Scientist: The target is an ATP-cone domain-containing protein from Culicoidibacter larvae: MSLTVYYHEVIKRDGLRERFDVIKIVNAIQKAAWATGTELDYEVVQQKITAPIERAVTERAMQVEEIQDMVEVALMQEYPKVAKAYILYRDTRNRERAKREAAREQNR

The starting binder is an antibody Fv, numbered sequentially along each chain: VH: EVKLVESGGGLVKPGGSLKLSCTASGITFSHYYMSWVRQIPEKRLEWVASIAYGGVTFYPDSVKGRFTISRDNVRNILYLQMSSLRSEDTALYYCARRSTLDYWGQGTLVTVSS VL: DIVMTQAAFSNPVTLGTSASISCRSTKSLLDGDGDLYLYWYLQKPGQSPQLLIYQGSKRHSGVPDRFSSSGSGTDFTLRISRVEAEDVGVYYCAQNYEGRLTFGGGTKLEIK

Predicted starting complex, target first:
Amino acid sequence: MSLTVYYHEVIKRDGLRERFDVIKIVNAIQKAAWATGTELDYEVVQQKITAPIERAVTERAMQVEEIQDMVEVALMQEYPKVAKAYILYRDTRNRERAKREAAREQNR
Amino acid sequence: EVKLVESGGGLVKPGGSLKLSCTASGITFSHYYMSWVRQIPEKRLEWVASIAYGGVTFYPDSVKGRFTISRDNVRNILYLQMSSLRSEDTALYYCARRSTLDYWGQGTLVTVSS
Amino acid sequence: DIVMTQAAFSNPVTLGTSASISCRSTKSLLDGDGDLYLYWYLQKPGQSPQLLIYQGSKRHSGVPDRFSSSGSGTDFTLRISRVEAEDVGVYYCAQNYEGRLTFGGGTKLEIK
Repeated sequence: MSLTVYYHEVIKRDGLRERFDVIKIVNAIQKAAWATGTELDYEVVQQKITAPIERAVTERAMQVEEIQDMVEVALMQEYPKVAKAYILYRDTRNRERAKREAAREQNR
Repeated sequence: EVKLVESGGGLVKPGGSLKLSCTASGITFSHYYMSWVRQIPEKRLEWVASIAYGGVTFYPDSVKGRFTISRDNVRNILYLQMSSLRSEDTALYYCARRSTLDYWGQGTLVTVSS
Repeated sequence: DIVMTQAAFSNPVTLGTSASISCRSTKSLLDGDGDLYLYWYLQKPGQSPQLLIYQGSKRHSGVPDRFSSSGSGTDFTLRISRVEAEDVGVYYCAQNYEGRLTFGGGTKLEIK
């Protein structure tokens, strides 16, 4: 079983594993950039943001939250306005998820 | 040099569908934010769709659900799939590069009429 | 949506003099960092629009320095010094402050 450990996987919040998909990261960054009127430079995003994450995922399976933390740090260095929007989106989604989980616990 | 050429315009009845194309040369199309913008002659320009590199798309409410922007990065072609067309969609449709719209094509005319 | 408003016509100008074209937005286009999300385009007769000014005051490559843009967060002016015959056309302002691009109705520049 350990002979087939794949380091191109993301461990989601529910513990399930899925294949790492860099396009999901790019799309999330682009949504934040659009909200701030910012056009992202392809080479900067590739070299400074996505390539380091792709390398890290190749070396070990990573939690979604670890990947999000890496994105936020890299964005703050290259595109601070986009980073603020990205962090706010992530915070809003985390709060909504927590509300849904609390509601489900009460209804059991 | 950067060159954008739209095609696929024509006459279509209300409720019909049409697919526009924009071909590009002189750029690596997949690396750019691309948009469709439309114009009724001597009237206001109106943004109708954008696609960022990586494939995420944006639309105003006036066309959301009816128009789909897409692209073929291998062939360097931008598309606008239009459906449920209305008379108010009659316009000259331009493709344009970047969020600044720094290059525009010549436009392709769409006429929606009974 | 942010509405951009322009008069349909400018006052006709004599060649070689200055012209001004006004634009107003319903919301400030100035963010907390001092960036201005304002654009200007020129559509010459029979042509597609071309970019003149981006990010409030930056001239696009190849645009002469006789074109300049100024303004507050909601009131903007495109100034053309030493107007030439090739400057004839319709000038559009536009904004993408919150990502949703909107254009003014255009102002036609006329020569006396």

How does it sit on the target?

Colleague: It has no reliable predicted placement, so its contacts are unknown. All the structures and outcomes here come from computation, not from an assay.

Scientist: How would binding shift if the binder took on heavy-chain H31Y?

Colleague: It would likely weaken. This puts a larger aromatic ring in CDR-H1, but neither version docks convincingly enough to show why that hurts. The starting design remains our template, the best design so far.

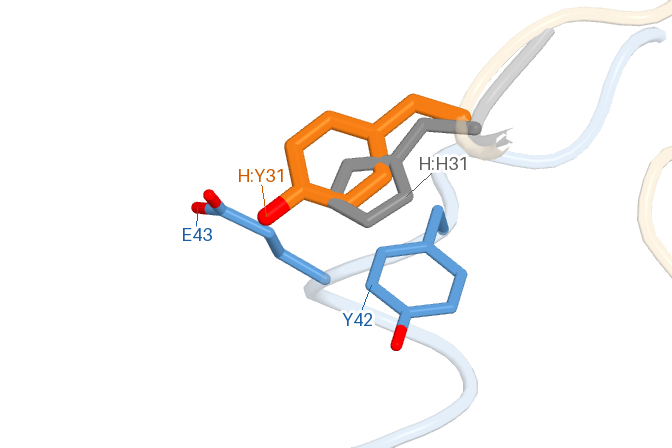
Heavy-chain H31Y with target Y42 and E43, showing the old side chain in gray, the new one in orange and target residues in blue. Here and below, any dashes link polar atoms that lie close in one sampled model; the text goes by what most predictions agree on, which may be fewer bonds.

Scientist: Would heavy-chain H31S, Y33Q and Y53D make the binder better?

Colleague: Probably not; it looks worse. Rings in CDR-H1 and CDR-H2 give way to smaller polar or charged groups. The pose stays uncertain, and no single substitution can be blamed.

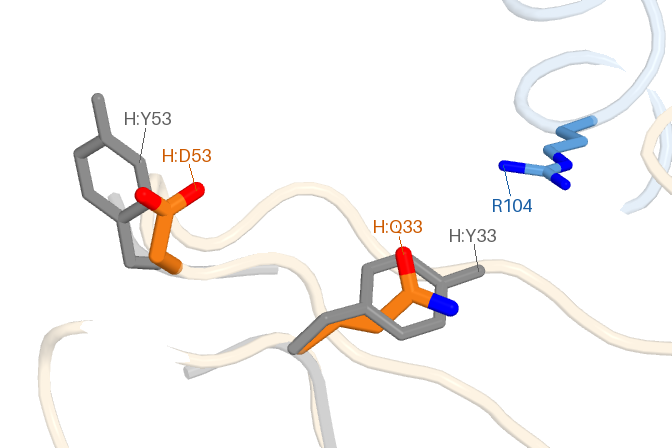
Heavy-chain Y53D and Y33Q with target R104, the template overlaid on the variant's pose.

Scientist: If we make heavy-chain H31Y and G55Y with light-chain R100F, do we lose affinity?

Colleague: Yes, predicted affinity falls. The variant adds aromatic bulk to CDR-H1, CDR-H2 and CDR-L3 while removing a flexible glycine and a positive charge. No dependable interface emerges to explain the drop.

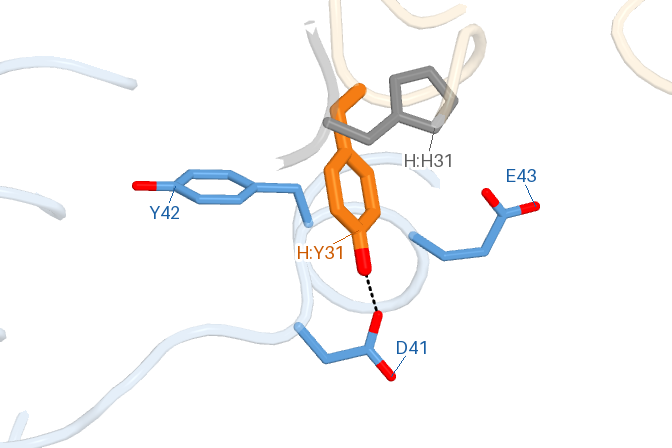
Heavy-chain H31Y with target D41, Y42 and E43.

Scientist: Should heavy-chain G54N with light-chain G99D be considered a gain-of-binding variant?

Colleague: No, it is predicted to lose binding. Replacing glycines in CDR-H2 and CDR-L3 may restrict the shapes those loops can adopt, though that is conjecture without a settled pose.

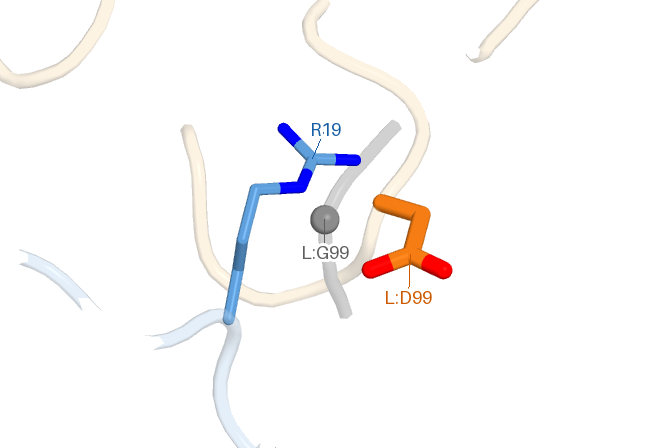
Light-chain G99D with target R19, the template overlaid on the variant's pose.

Scientist: How would binding shift with heavy-chain F58Y?

Colleague: It would likely weaken. The substitution only adds a hydroxyl to a CDR-H2 ring, and there are no trustworthy contacts to account for the cost.

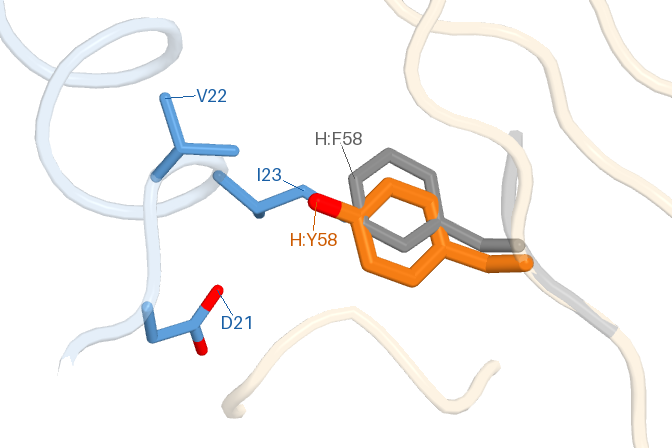
Heavy-chain F58Y with target D21, V22 and I23, the template overlaid on the variant's pose.

Scientist: Would heavy-chain R98Y improve the binder?

Colleague: Probably not; it looks worse. A long, positive side chain in CDR-H3 becomes a neutral aromatic one, and the binder's placement is still unresolved.

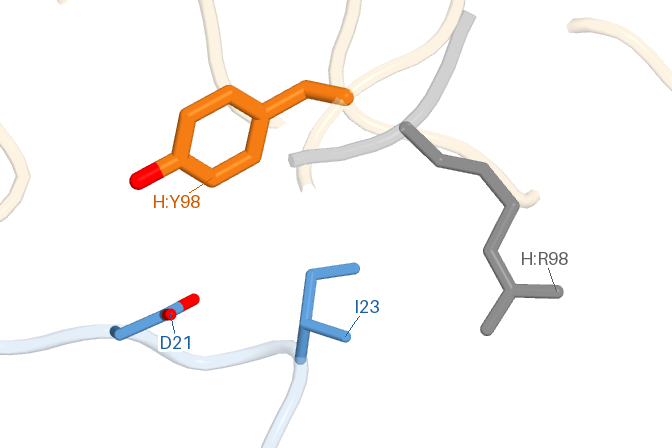
Heavy-chain R98Y with target D21 and I23, the template overlaid on the variant's pose.

Scientist: If we make heavy-chain Y53L, do we lose affinity?

Colleague: Yes, affinity is expected to fall. Leucine offers a hydrophobic side chain at this CDR-H2 position but gives up the ring and hydroxyl. The pose is too uncertain to say which matters.

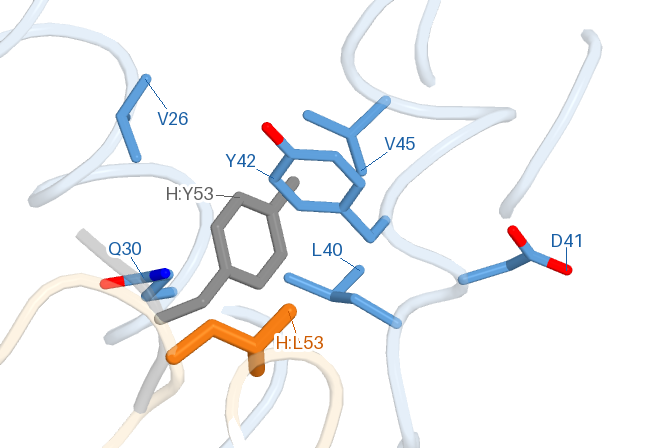
Heavy-chain Y53L with target V26, Q30, L40, D41, Y42 and V45.

Scientist: Does heavy-chain Y53D alone count as a gain-of-binding variant?

Colleague: No, it loses binding in the prediction. Aspartate is short, charged and costly to bury, but I have no reliable contacts to confirm that explanation.

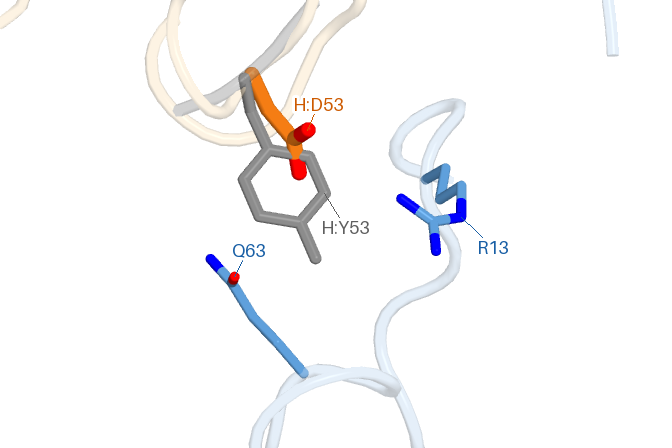
Heavy-chain Y53D with target R13 and Q63, the template overlaid on the variant's pose.

Scientist: How would binding shift if heavy-chain Y53D came with heavy-chain Y33L and light-chain N96L?

Colleague: It would probably weaken. The heavy-chain loops lose aromatic rings, and CDR-L3 trades an amide for a hydrophobic group. The docking remains doubtful and the effects cannot be separated, so the starting design is still the template.

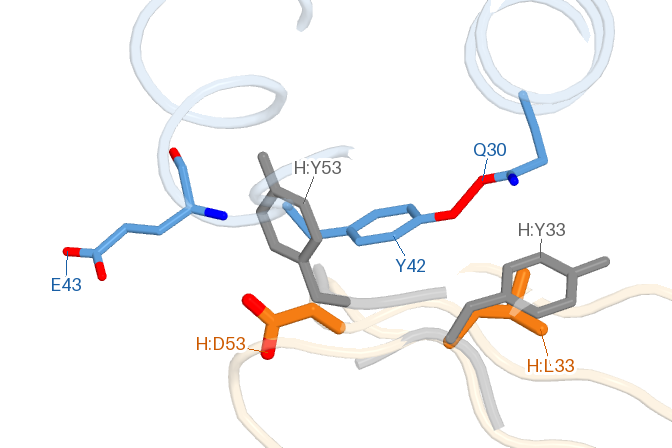
Heavy-chain Y53D and Y33L with target Q30, Y42 and E43, the template overlaid on the variant's pose.

Scientist: Would heavy-chain Y53F and R98K make the binder better?

Colleague: Probably, yes, and by a large margin. The binder now takes a well-defined pose. Heavy-chain F53 nestles against target V26, Q30, L40, Y42 and V45, a mostly hydrophobic patch that plausibly suits a ring with no hydroxyl to bury. Heavy-chain K98 lies against target E39, whose charge complements its own. The substitutions arrive together, so neither earns sole credit, and both enter the template.

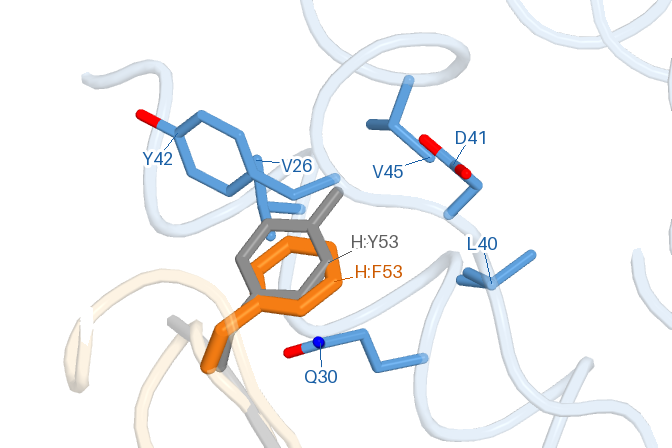
Heavy-chain Y53F with target V26, Q30, L40, D41, Y42 and V45.

Scientist: If we make light-chain D35E, do we lose affinity?

Colleague: No, predicted affinity is about the same. In CDR-L1, D35 forms a salt bridge with target K81, whereas the longer glutamate finds no lasting partner. Light-chain Y37 switches its hydrogen bond from the target T36 backbone to K81, which may compensate, and heavy-chain F58 loses contact with target K31. The template keeps D35.

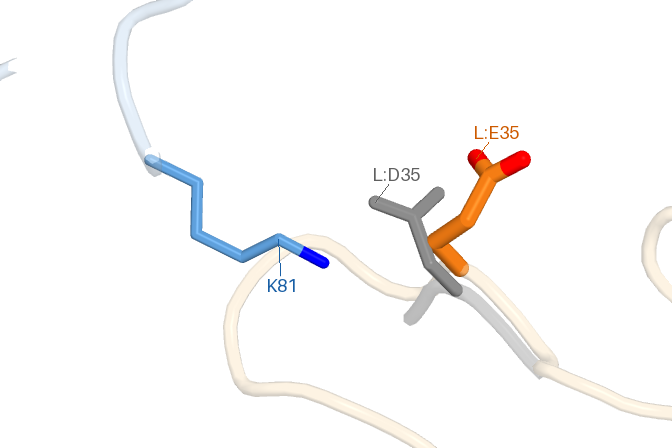
Light-chain D35E with target K81.

Scientist: Should heavy-chain Y33R with light-chain Y37H and H60F be considered a gain-of-binding variant?

Colleague: Yes, it gains predicted binding and becomes the template. Heavy-chain Y33 rests against target Q30, W34 and E39; arginine keeps only the W34 packing but adds a hydrogen bond to the target T38 backbone. Light-chain H37 retains the tyrosine's contact with target G37 without its hydrogen bond to the T36 backbone. Light-chain position 60, in CDR-L2, makes no persistent contact either way.

Elsewhere, heavy-chain V56 gains contact with target Q30, and the light-chain G99 backbone loses a hydrogen bond to target W34. With such mixed exchanges, I cannot assign the gain to one substitution.

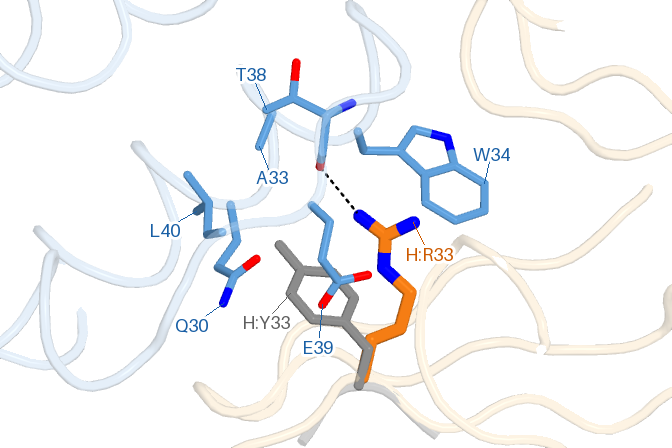
Heavy-chain Y33R with target Q30, A33, W34, T38, E39 and L40.

Scientist: How would binding shift if the binder took on heavy-chain G54D?

Colleague: It would likely weaken sharply, and the pose becomes unreliable. In the template, G54 just grazes target I23, V26, N27 and Q30. That close approach to a helix probably leaves little room for a charged side chain, so the glycine stays.

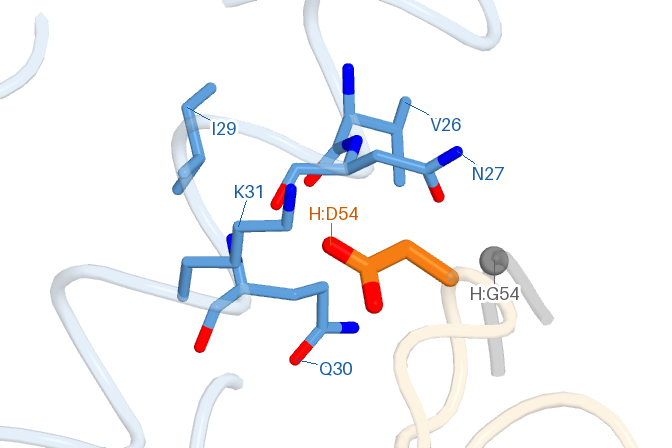
Heavy-chain G54D with target V26, N27, I29, Q30 and K31, the variant overlaid on the template's pose.

Scientist: Would heavy-chain S99G with light-chain G99L make the binder better?

Colleague: Probably not; it looks far worse and no longer docks convincingly. Heavy-chain S99, in CDR-H3, lies against target E39 and hydrogen-bonds to it through both backbone and side chain. Light-chain G99 makes a backbone-to-backbone hydrogen bond with target W34. Removing the serine hydroxyl could loosen the hold on E39, and leucine could crowd W34. Either or both may be responsible, and neither is kept.

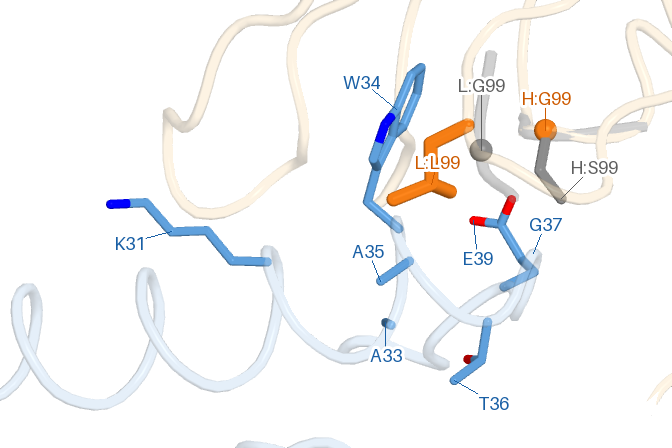
Light-chain G99L and heavy-chain S99G with target K31, A33 through G37, and E39, the variant overlaid on the template's pose.

Scientist: If we make heavy-chain R33L, do we lose affinity?

Colleague: No, we are predicted to gain it. Leucine keeps the packing against target W34, although the hydrogen bond to the T38 backbone goes, as does the packing of heavy-chain S99 against target E39. Those losses do not explain an improvement. Perhaps a compact hydrophobic group is cheaper to bury beside tryptophan than a flexible, charged one. L33 joins the template.

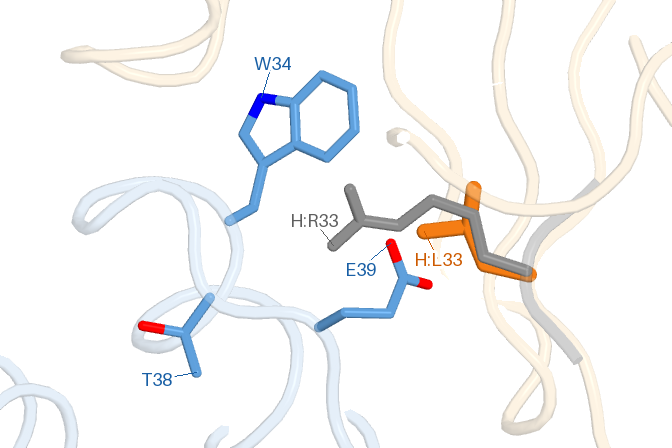
Heavy-chain R33L with target W34, T38 and E39.

Scientist: Is light-chain D33G with light-chain N96G a gain-of-binding variant?

Colleague: No, the modelled effect is about neutral. Glycine at light-chain 33, in CDR-L1, gives up contact with target K81, while light-chain 96 only brushes target G37 before and after. Light-chain L101 also loses its packing against target W34. These contacts seem dispensable in this combination, and the template is unchanged.

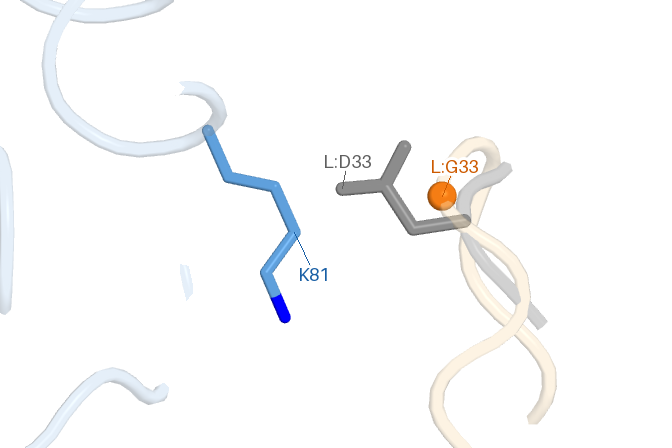
Light-chain D33G with target K81.

Scientist: How would binding shift with heavy-chain A52L and K98N?

Colleague: It would likely weaken greatly, leaving no dependable pose. In CDR-H2, A52 fits against target Q30, where leucine may be too bulky. K98 lies along target E39, and asparagine lacks both its reach and its charge. The effects cannot be separated, and neither substitution is carried forward.

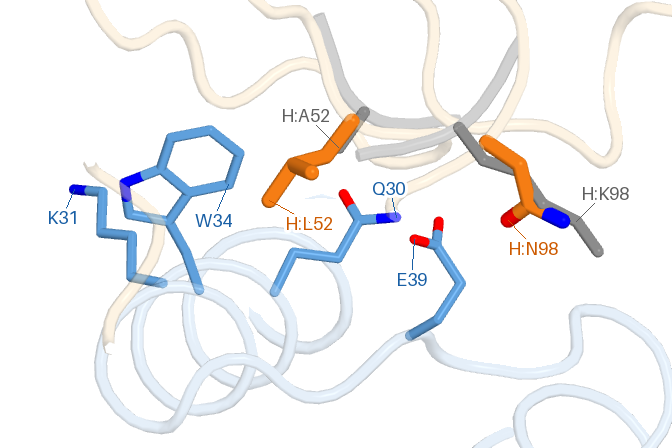
Heavy-chain A52L and K98N with target Q30, K31, W34 and E39, the variant overlaid on the template's pose.

Scientist: Which design is best overall?

Colleague: The one carrying heavy-chain Y33L, Y53F and R98K with light-chain Y37H and H60F. It has a confidently modelled interface and is predicted to bind far better than the start.

Its sequence is: VH: EVKLVESGGGLVKPGGSLKLSCTASGITFSHYLMSWVRQIPEKRLEWVASIAFGGVTFYPDSVKGRFTISRDNVRNILYLQMSSLRSEDTALYYCARKSTLDYWGQGTLVTVSS VL: DIVMTQAAFSNPVTLGTSASISCRSTKSLLDGDGDLHLYWYLQKPGQSPQLLIYQGSKRFSGVPDRFSSSGSGTDFTLRISRVEAEDVGVYYCAQNYEGRLTFGGGTKLEIK

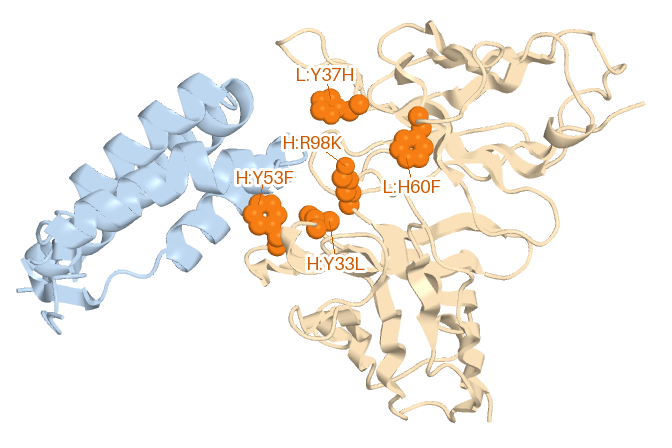
The whole final complex, with the target in pale blue, the binder in pale orange and side chains that differ from the start as orange spheres.

Scientist: What does this target want from a binder?

Colleague: The predictions favor hydrophobic packing around the target's helices. Phenylalanine at heavy-chain 53 covers the patch around target V26, L40, Y42 and V45; leucine and aspartate there both do worse than tyrosine in the starting design. Target W34 is surrounded by heavy-chain L33, W47, S50 and F58 and light-chain L101, with leucine preferred over arginine at heavy-chain 33.

They also favor complementary partners for the target's charges. Heavy-chain K98 and S99 meet target E39, while light-chain D31, D33 and D35 gather at target K81, though D33 and D35 each tolerate a change.

Where the chains approach closely, small residues appear best: heavy-chain A52 and G54 by target Q30, and light-chain G99 by target W34. The predictions argue against adding bulk or charge there, or removing the side chains that meet E39. That warning is clearest for heavy-chain G54D, since the others rest mainly on combined substitutions.